Fitting a nanobody to a HicB family antitoxin

The site on this type II toxin-antitoxin system HicB family antitoxin, from Erysipelotrichaceae, posed a mixed chemical problem. Its strands, loops and helices set nonpolar side chains among acidic and basic ones, so a binder had to cover greasy surface without stranding polar groups. Every structure and outcome described here was computed, and each statement about binding is a prediction from a modeled interface.

Target: MATYPVVVTKEGRMFVVLFPDFNGMSAFGETFEKALDKGADALKATLRLLKRDGEKFPRASDAKRLDLVKILRERSLNPAQETRITAISVDVDS

Starting nanobody: QVQLVESGGGLVQAGGSLRLSCAASGSILSSFNMGWYRQAPGKQRELVAAIYFLGRTNYADSVKGRFTLSRDNAKNTVYLQMNSLKPEDTAVYYCNVKIVRDYWGQGTQVTVSS

Predicted complex (target, then binder):
Amino acid sequence: MATYPVVVTKEGRMFVVLFPDFNGMSAFGETFEKALDKGADALKATLRLLKRDGEKFPRASDAKRLDLVKILRERSLNPAQETRITAISVDVDS
Amino acid sequence: QVQLVESGGGLVQAGGSLRLSCAASGSILSSFNMGWYRQAPGKQRELVAAIYFLGRTNYADSVKGRFTLSRDNAKNTVYLQMNSLKPEDTAVYYCNVKIVRDYWGQGTQVTVSS
């Protein structure tokens, strides 16, 4: 079981899931729940790839210490954008 | 490991067009930023075009209006349509995806003759 914080925001009609610990990874959905489901799929696939290649998993950030302004700015999003912080857990071995 | 397979390079006359393709292994590609870089002999590798989340694209100034990047998520493939090619576009073109680290294809040669 691996758990990572995620930042969820809305861009147009889409909910976007951002992964602070996985630069360049995101997921999308027409609803909050669909976006999180896509995020879990992406996270699981990514961790399986890293495990297969013998690479270390990134250290999970502390959700309470996330710099939301920086996270949004790095992804060319409005740093004043409303966000929701949650976590995604996946079981790489299942 | 992530495998990126480039195709579509070749020799073309100035003013011509080429379409580069980069097919990736696995179904995860739609969740990652992808791009094309190029490297001419004796020069540093430089960004040509990138596609970001929700399909937002970014282009080097030298190719804006001439090159178009697109993604087909069903095929795990990105395309670079190169129009109005110039001799200065001659380079090896590399596909890239950033997951935890950068993954690169083998490169495909584009040669534009006068």

Numbering is sequential along each chain, with no antibody scheme applied. Initially, the binder's CDR1 paired backbone to backbone with target Gly24 and Ser26, CDR2 covered the strands around target Val16 and Phe28, and CDR3 reached target Leu50 and Glu55. Each round altered the parent sequence, the best design up to that point.

1. R56H/K98Y was expected to hurt. In CDR2, Arg56 had only grazed target Ser76, as CDR3's Lys98 had target Asn23 and Gly24. The variant could not be placed reliably, and such faint contacts did not explain why.

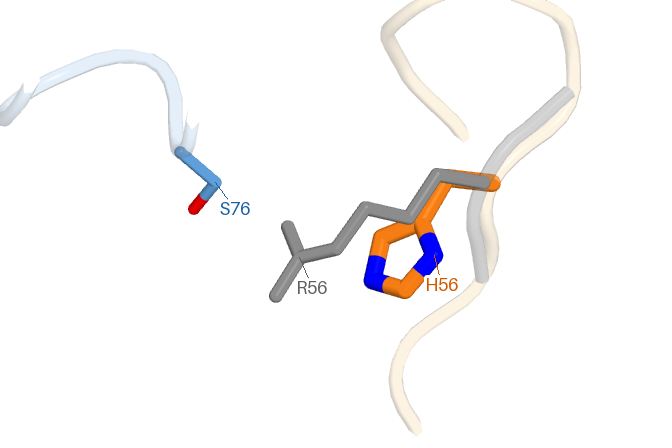
R56H beside target Ser76, with the old side chain gray, the new one orange and target residues blue. In every panel, a dashed line is a polar contact in that particular model; some don't hold up in repeat predictions, and the text doesn't count them.

2. Predicted affinity was lower for S30A/Y103L. Binder Ser30 in CDR1 had brushed target Phe28, and Tyr103 in CDR3 had skimmed target Leu50, Asp53 and Glu55. Both substitutions removed a hydroxyl, but without a dependable model the cause remained open.

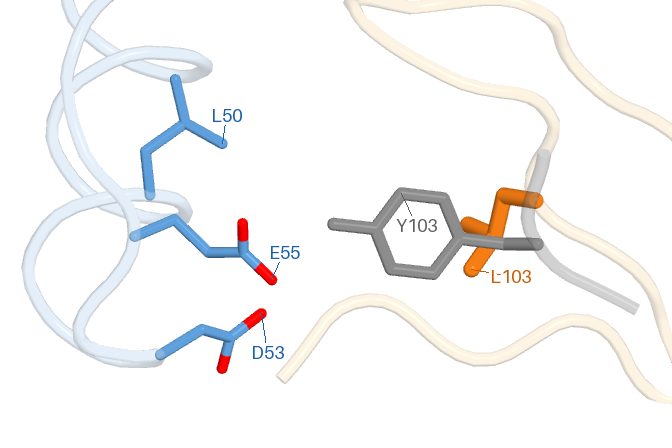
Y103L with target Leu50, Asp53 and Glu55.

3. F53Y/L54F, in CDR2, also lowered predicted affinity. Binder Phe53 had rested on target Val16, Ser26 and Leu77, and Leu54 on target Glu11, Met14, Val16 and Phe28. Larger side chains may have crowded this surface, although no trustworthy arrangement emerged.

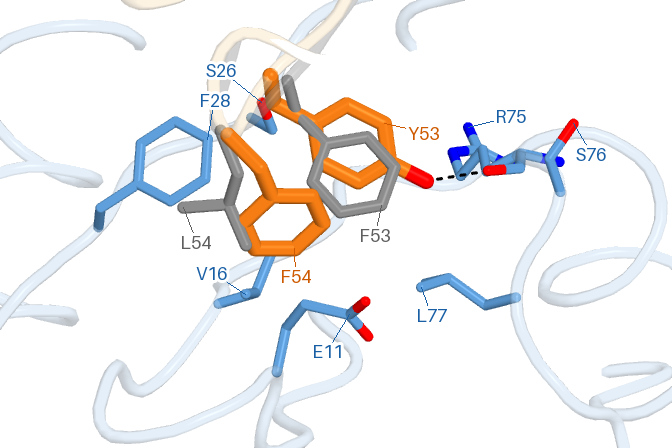
F53Y/L54F near target Val16, Ser26, Phe28 and Leu77.

4. With N33D/F53L/G55D, predicted affinity was far higher. In CDR1, Asp33 kept the backbone hydrogen bond to target Gly24 and added a salt bridge to target Arg75. Binder Leu53 lay against target Arg75 and Leu77, while position 55 still made no steady contact. The charge pair was a plausible cause, though not isolated here. All three substitutions entered the parent sequence.

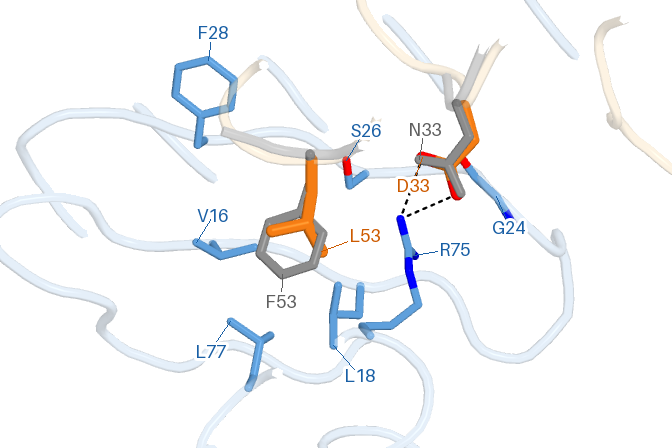
F53L and N33D with target Gly24, Arg75 and Leu77.

5. L53I/L54P/Y103H was expected to hurt. Binder Ile53 shifted from target Arg75 and Leu77 to Val16 and Ser26, Pro54 retained only target Phe28, and His103 made no lasting contact. Proline's compact ring probably could not cover the patch that leucine had spanned.

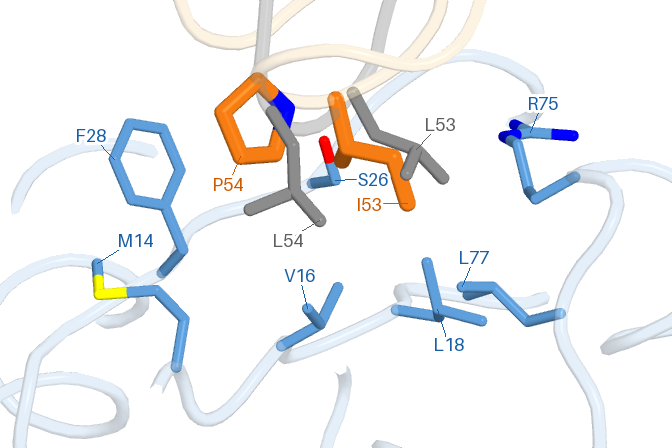
L53I/L54P among target Met14, Val16, Phe28, Arg75 and Leu77.

6. For S31L/D33N, predicted affinity fell. Leu31 in CDR1 kept its backbone bond to target Ser26 and reached target Ala42, but neutral Asn33 lost both the salt bridge and the backbone bond to target Gly24. The added packing apparently could not repay those losses.

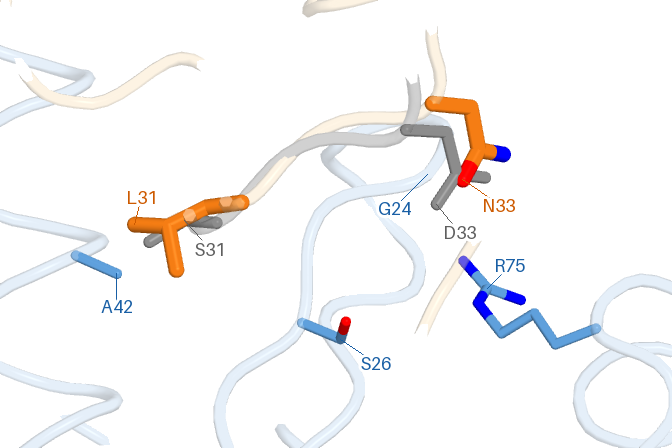
S31L/D33N with target Gly24, Ser26, Ala42 and Arg75.

7. The single substitution F32W was expected to help. In CDR1, Phe32 had packed against target Met25 and Thr46. Tryptophan held Met25, reached Leu49 and hydrogen-bonded to Thr46. Its indole, a broad ring with an NH donor, seemed suited to a nonpolar surface containing a hydroxyl. Trp32 was carried forward.

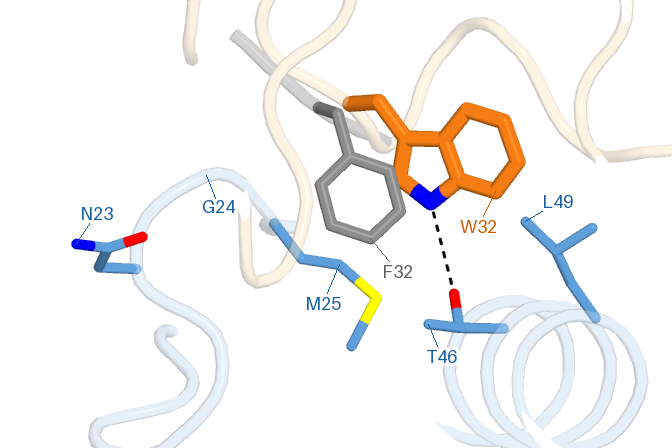
F32W with target Met25, Thr46 and Leu49.

8. S31T/L53T gave lower predicted affinity. Binder Thr31 touched target Ala42 but kept only one of serine's two hydrogen bonds to target Ser26. Binder Thr53 bonded to Ser26 instead of packing against target Arg75 and Leu77, perhaps a poor exchange for nonpolar burial.

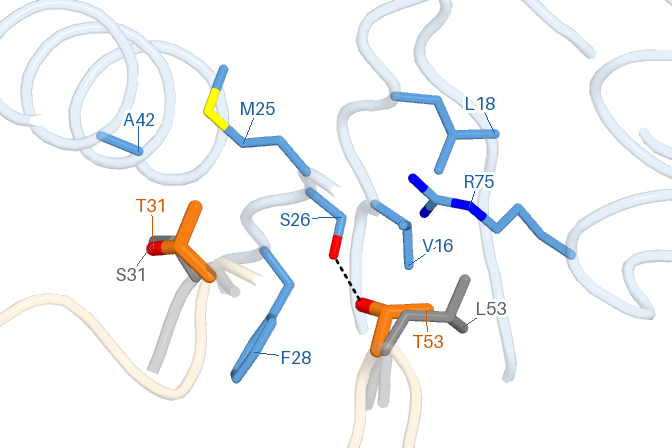
S31T/L53T near target Ser26, Ala42 and Arg75.

9. K98E/I99P/R101F, all in CDR3, was expected to hurt greatly. Binder Lys98 had lain against target Asn23 and Gly24, Ile99 had shared a backbone hydrogen bond with Gly24, and Arg101 had paired with target Glu55. No reliable complex was obtained. Proline lacks a backbone NH and the other substitutions removed positive charge, so any of them could have contributed.

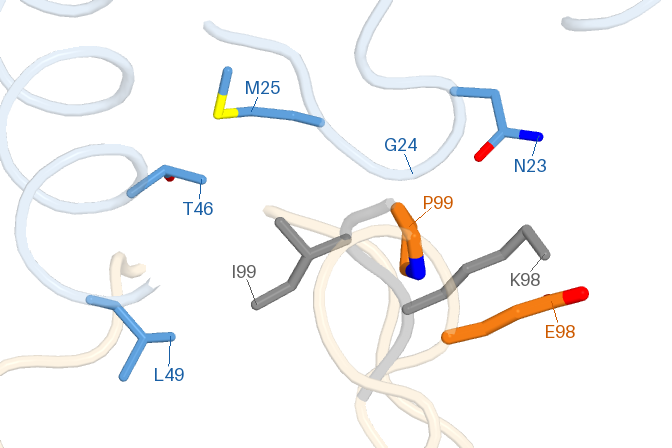
K98E/I99P, with the variant laid onto the earlier design's pose, near target Asn23, Gly24 and Met25.

10. Y103S alone lowered predicted affinity. Binder Tyr103 had hydrogen-bonded to target Glu55, whereas serine made no stable contact, presumably because its hydroxyl could not reach. Binder Lys98 also lost its packing against target Gly24.

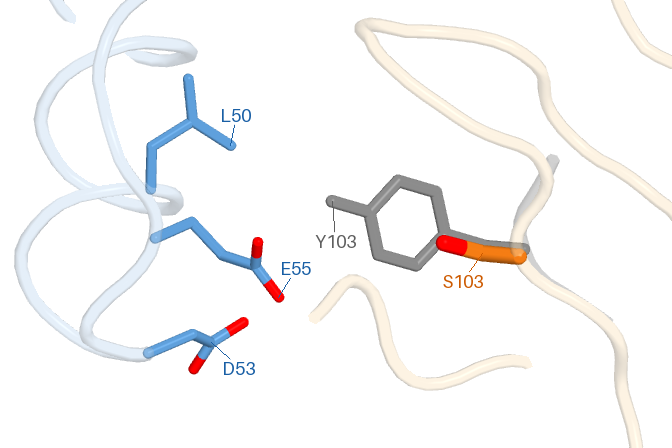
Y103S with target Leu50, Asp53 and Glu55.

11. Predicted affinity was far lower with I28K/Y103K. Ile28 in CDR1 had leaned on the helix at target Asp41 and Ala45, and binder Tyr103 had bonded to target Glu55. Nearby acids might have seemed inviting for lysine, yet the variant found no convincing placement, leaving the cause uncertain.

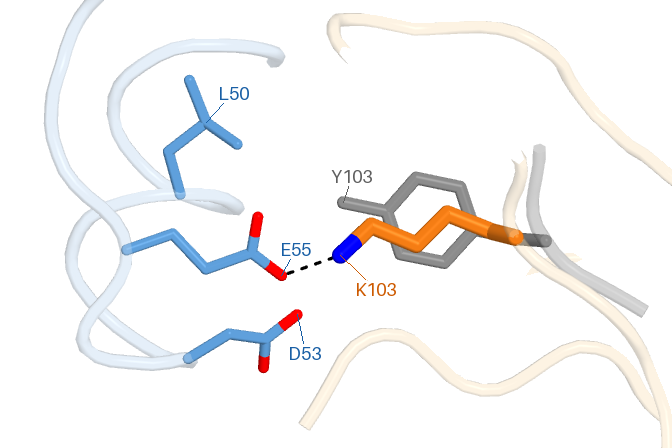
Y103K with target Leu50, Asp53 and Glu55.

12. S31N/V100T was expected to help. Binder Asn31 preserved both hydrogen bonds to target Ser26 and added packing against target Ala42. In CDR3, Thr100 rested on target Leu50, where valine had touched target Phe22 and Pro58. Binder Trp32 gained contact with target Phe22 and Gly24, suggesting a snugger fit. Neither substitution could be credited alone, and both were kept.

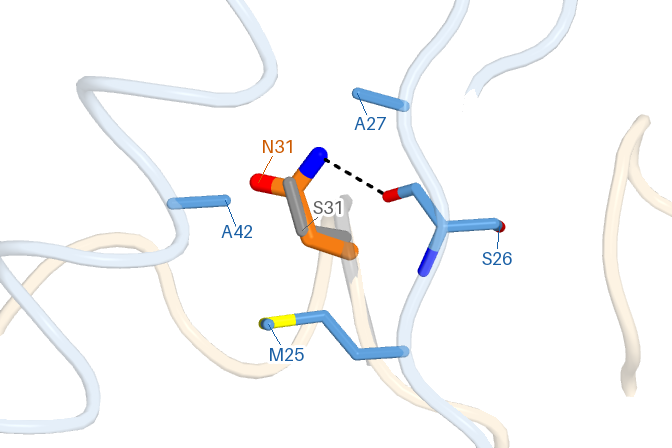
S31N with target Met25, Ser26, Ala27 and Ala42.

13. N31V/D33E/R101Q made predicted affinity much lower. Binder Val31 gave up one hydrogen bond to target Ser26, and Gln101 lost the salt bridge to target Glu55. Binder Glu33, though still acidic, neither paired with target Arg75 nor kept the backbone bond to target Gly24. Side-chain length therefore seemed to matter alongside charge.

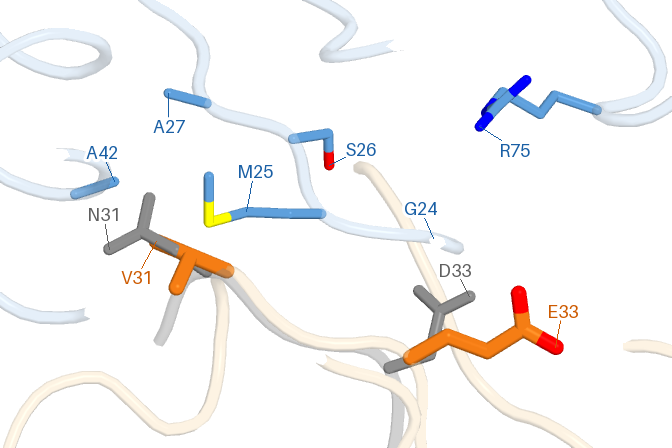
N31V/D33E with target Gly24, Ser26, Ala42 and Arg75.

14. By itself, D33H was expected to hurt severely. Binder His33 kept the backbone bond and packing at target Gly24 but formed no salt bridge, and binder Leu53 also lost touch with target Arg75. This was the clearest evidence that the arginine favored aspartate opposite it.

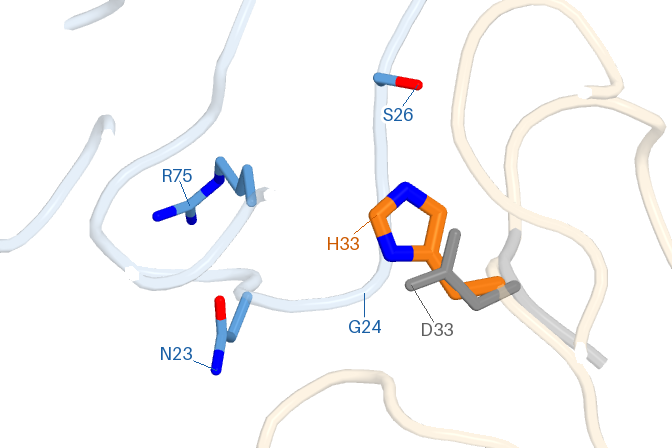
D33H with target Gly24 and Arg75.

15. With N31W/M34V, predicted affinity rose. Binder Trp31 retained the backbone bond to target Ser26 and spread across target Ala27, Lys38, Asp41 and Ala42, where small alanines probably left room for a ring. Like the methionine before it, Val34 in CDR1 made no steady contact, though an indirect effect remained possible. Both joined the parent sequence.

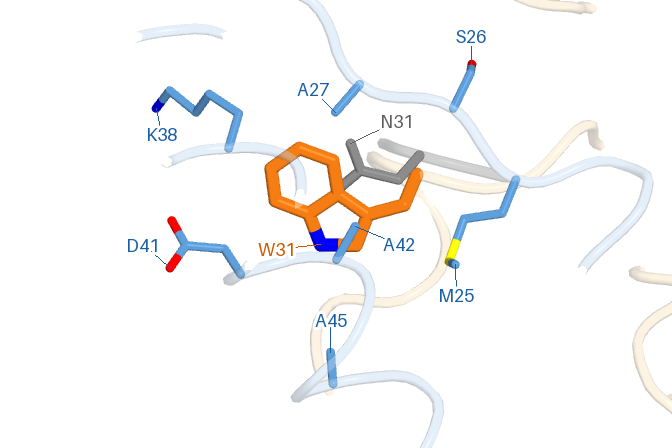
N31W with target Ala27, Lys38, Asp41 and Ala42.

16. W31S/K98R/Y103N left predicted affinity about unchanged. Binder Ser31 kept only the backbone bond, Arg98 grazed target Asn23 as lysine had, and Asn103 lost tyrosine's contacts with target Leu49 and Asp53. New hydrogen bonds from the binder's framework Gln1 to target Arg52, Asp53 and Glu55 may have compensated. The parent sequence stood.

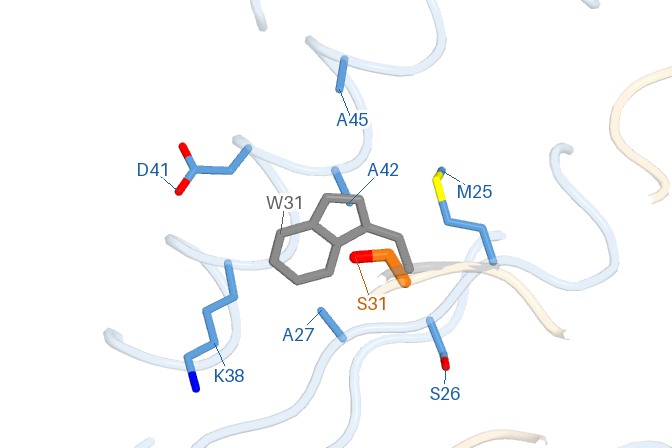
W31S with target Ser26, Ala27, Lys38, Asp41 and Ala42.

17. For W31M/W32N/T100Y, predicted affinity was far lower. Binder Met31 packed only against target Ala42, and Asn32 lost target Phe22 and Thr46, although it bonded to the backbone of target Met25. Binder Tyr100 gained target Phe22, Pro58 and a hydrogen bond to Glu55, apparently too little to offset the loss of two indoles and of binder Arg101's salt bridge to target Asp53.

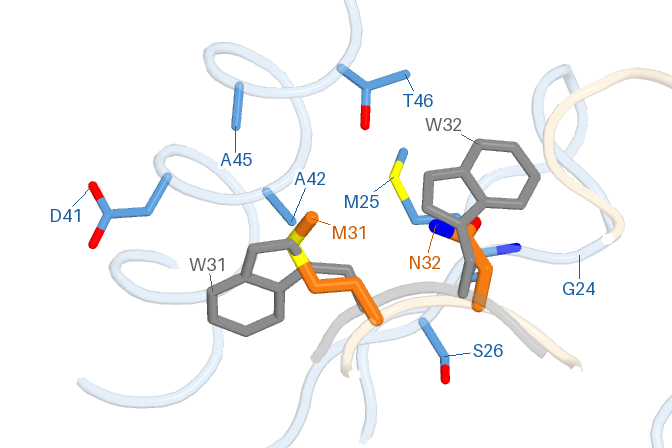
W31M/W32N with target Gly24, Met25, Ala42 and Thr46.

The best design came from round 15. It carried S31W/F32W/N33D/M34V/F53L/G55D/V100T relative to the start, with a confidently modeled interface and far higher predicted affinity.

Final nanobody: QVQLVESGGGLVQAGGSLRLSCAASGSILSWWDVGWYRQAPGKQRELVAAIYLLDRTNYADSVKGRFTLSRDNAKNTVYLQMNSLKPEDTAVYYCNVKITRDYWGQGTQVTVSS

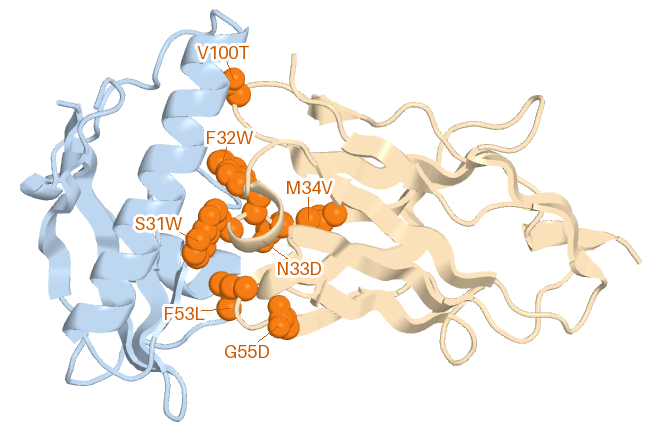
The final complex, with the target pale blue, the binder pale orange and side chains that differ from the start as orange spheres.

The predictions favored a CDR1 paired with the backbone of target Gly24 and Ser26, with tryptophan at binder position 32 bonding to target Thr46 and aspartate at 33 facing target Arg75. These two choices had support from single substitutions. Tryptophan at binder position 31 added helix packing but appeared less essential.

In CDR2, the models preferred leucines at 53 and 54, covering target Leu77, Val16 and Phe28. In CDR3, they favored threonine at 100 against target Leu50, and Arg101 and Tyr103 facing the acidic patch at target Asp53 and Glu55, although tyrosine was replaceable in one combination. The main things to avoid were replacing binder Asp33, even with glutamate, and, on the evidence of combined substitutions, shrinking Trp32, removing the charge at 101, or placing proline at 54 or 99.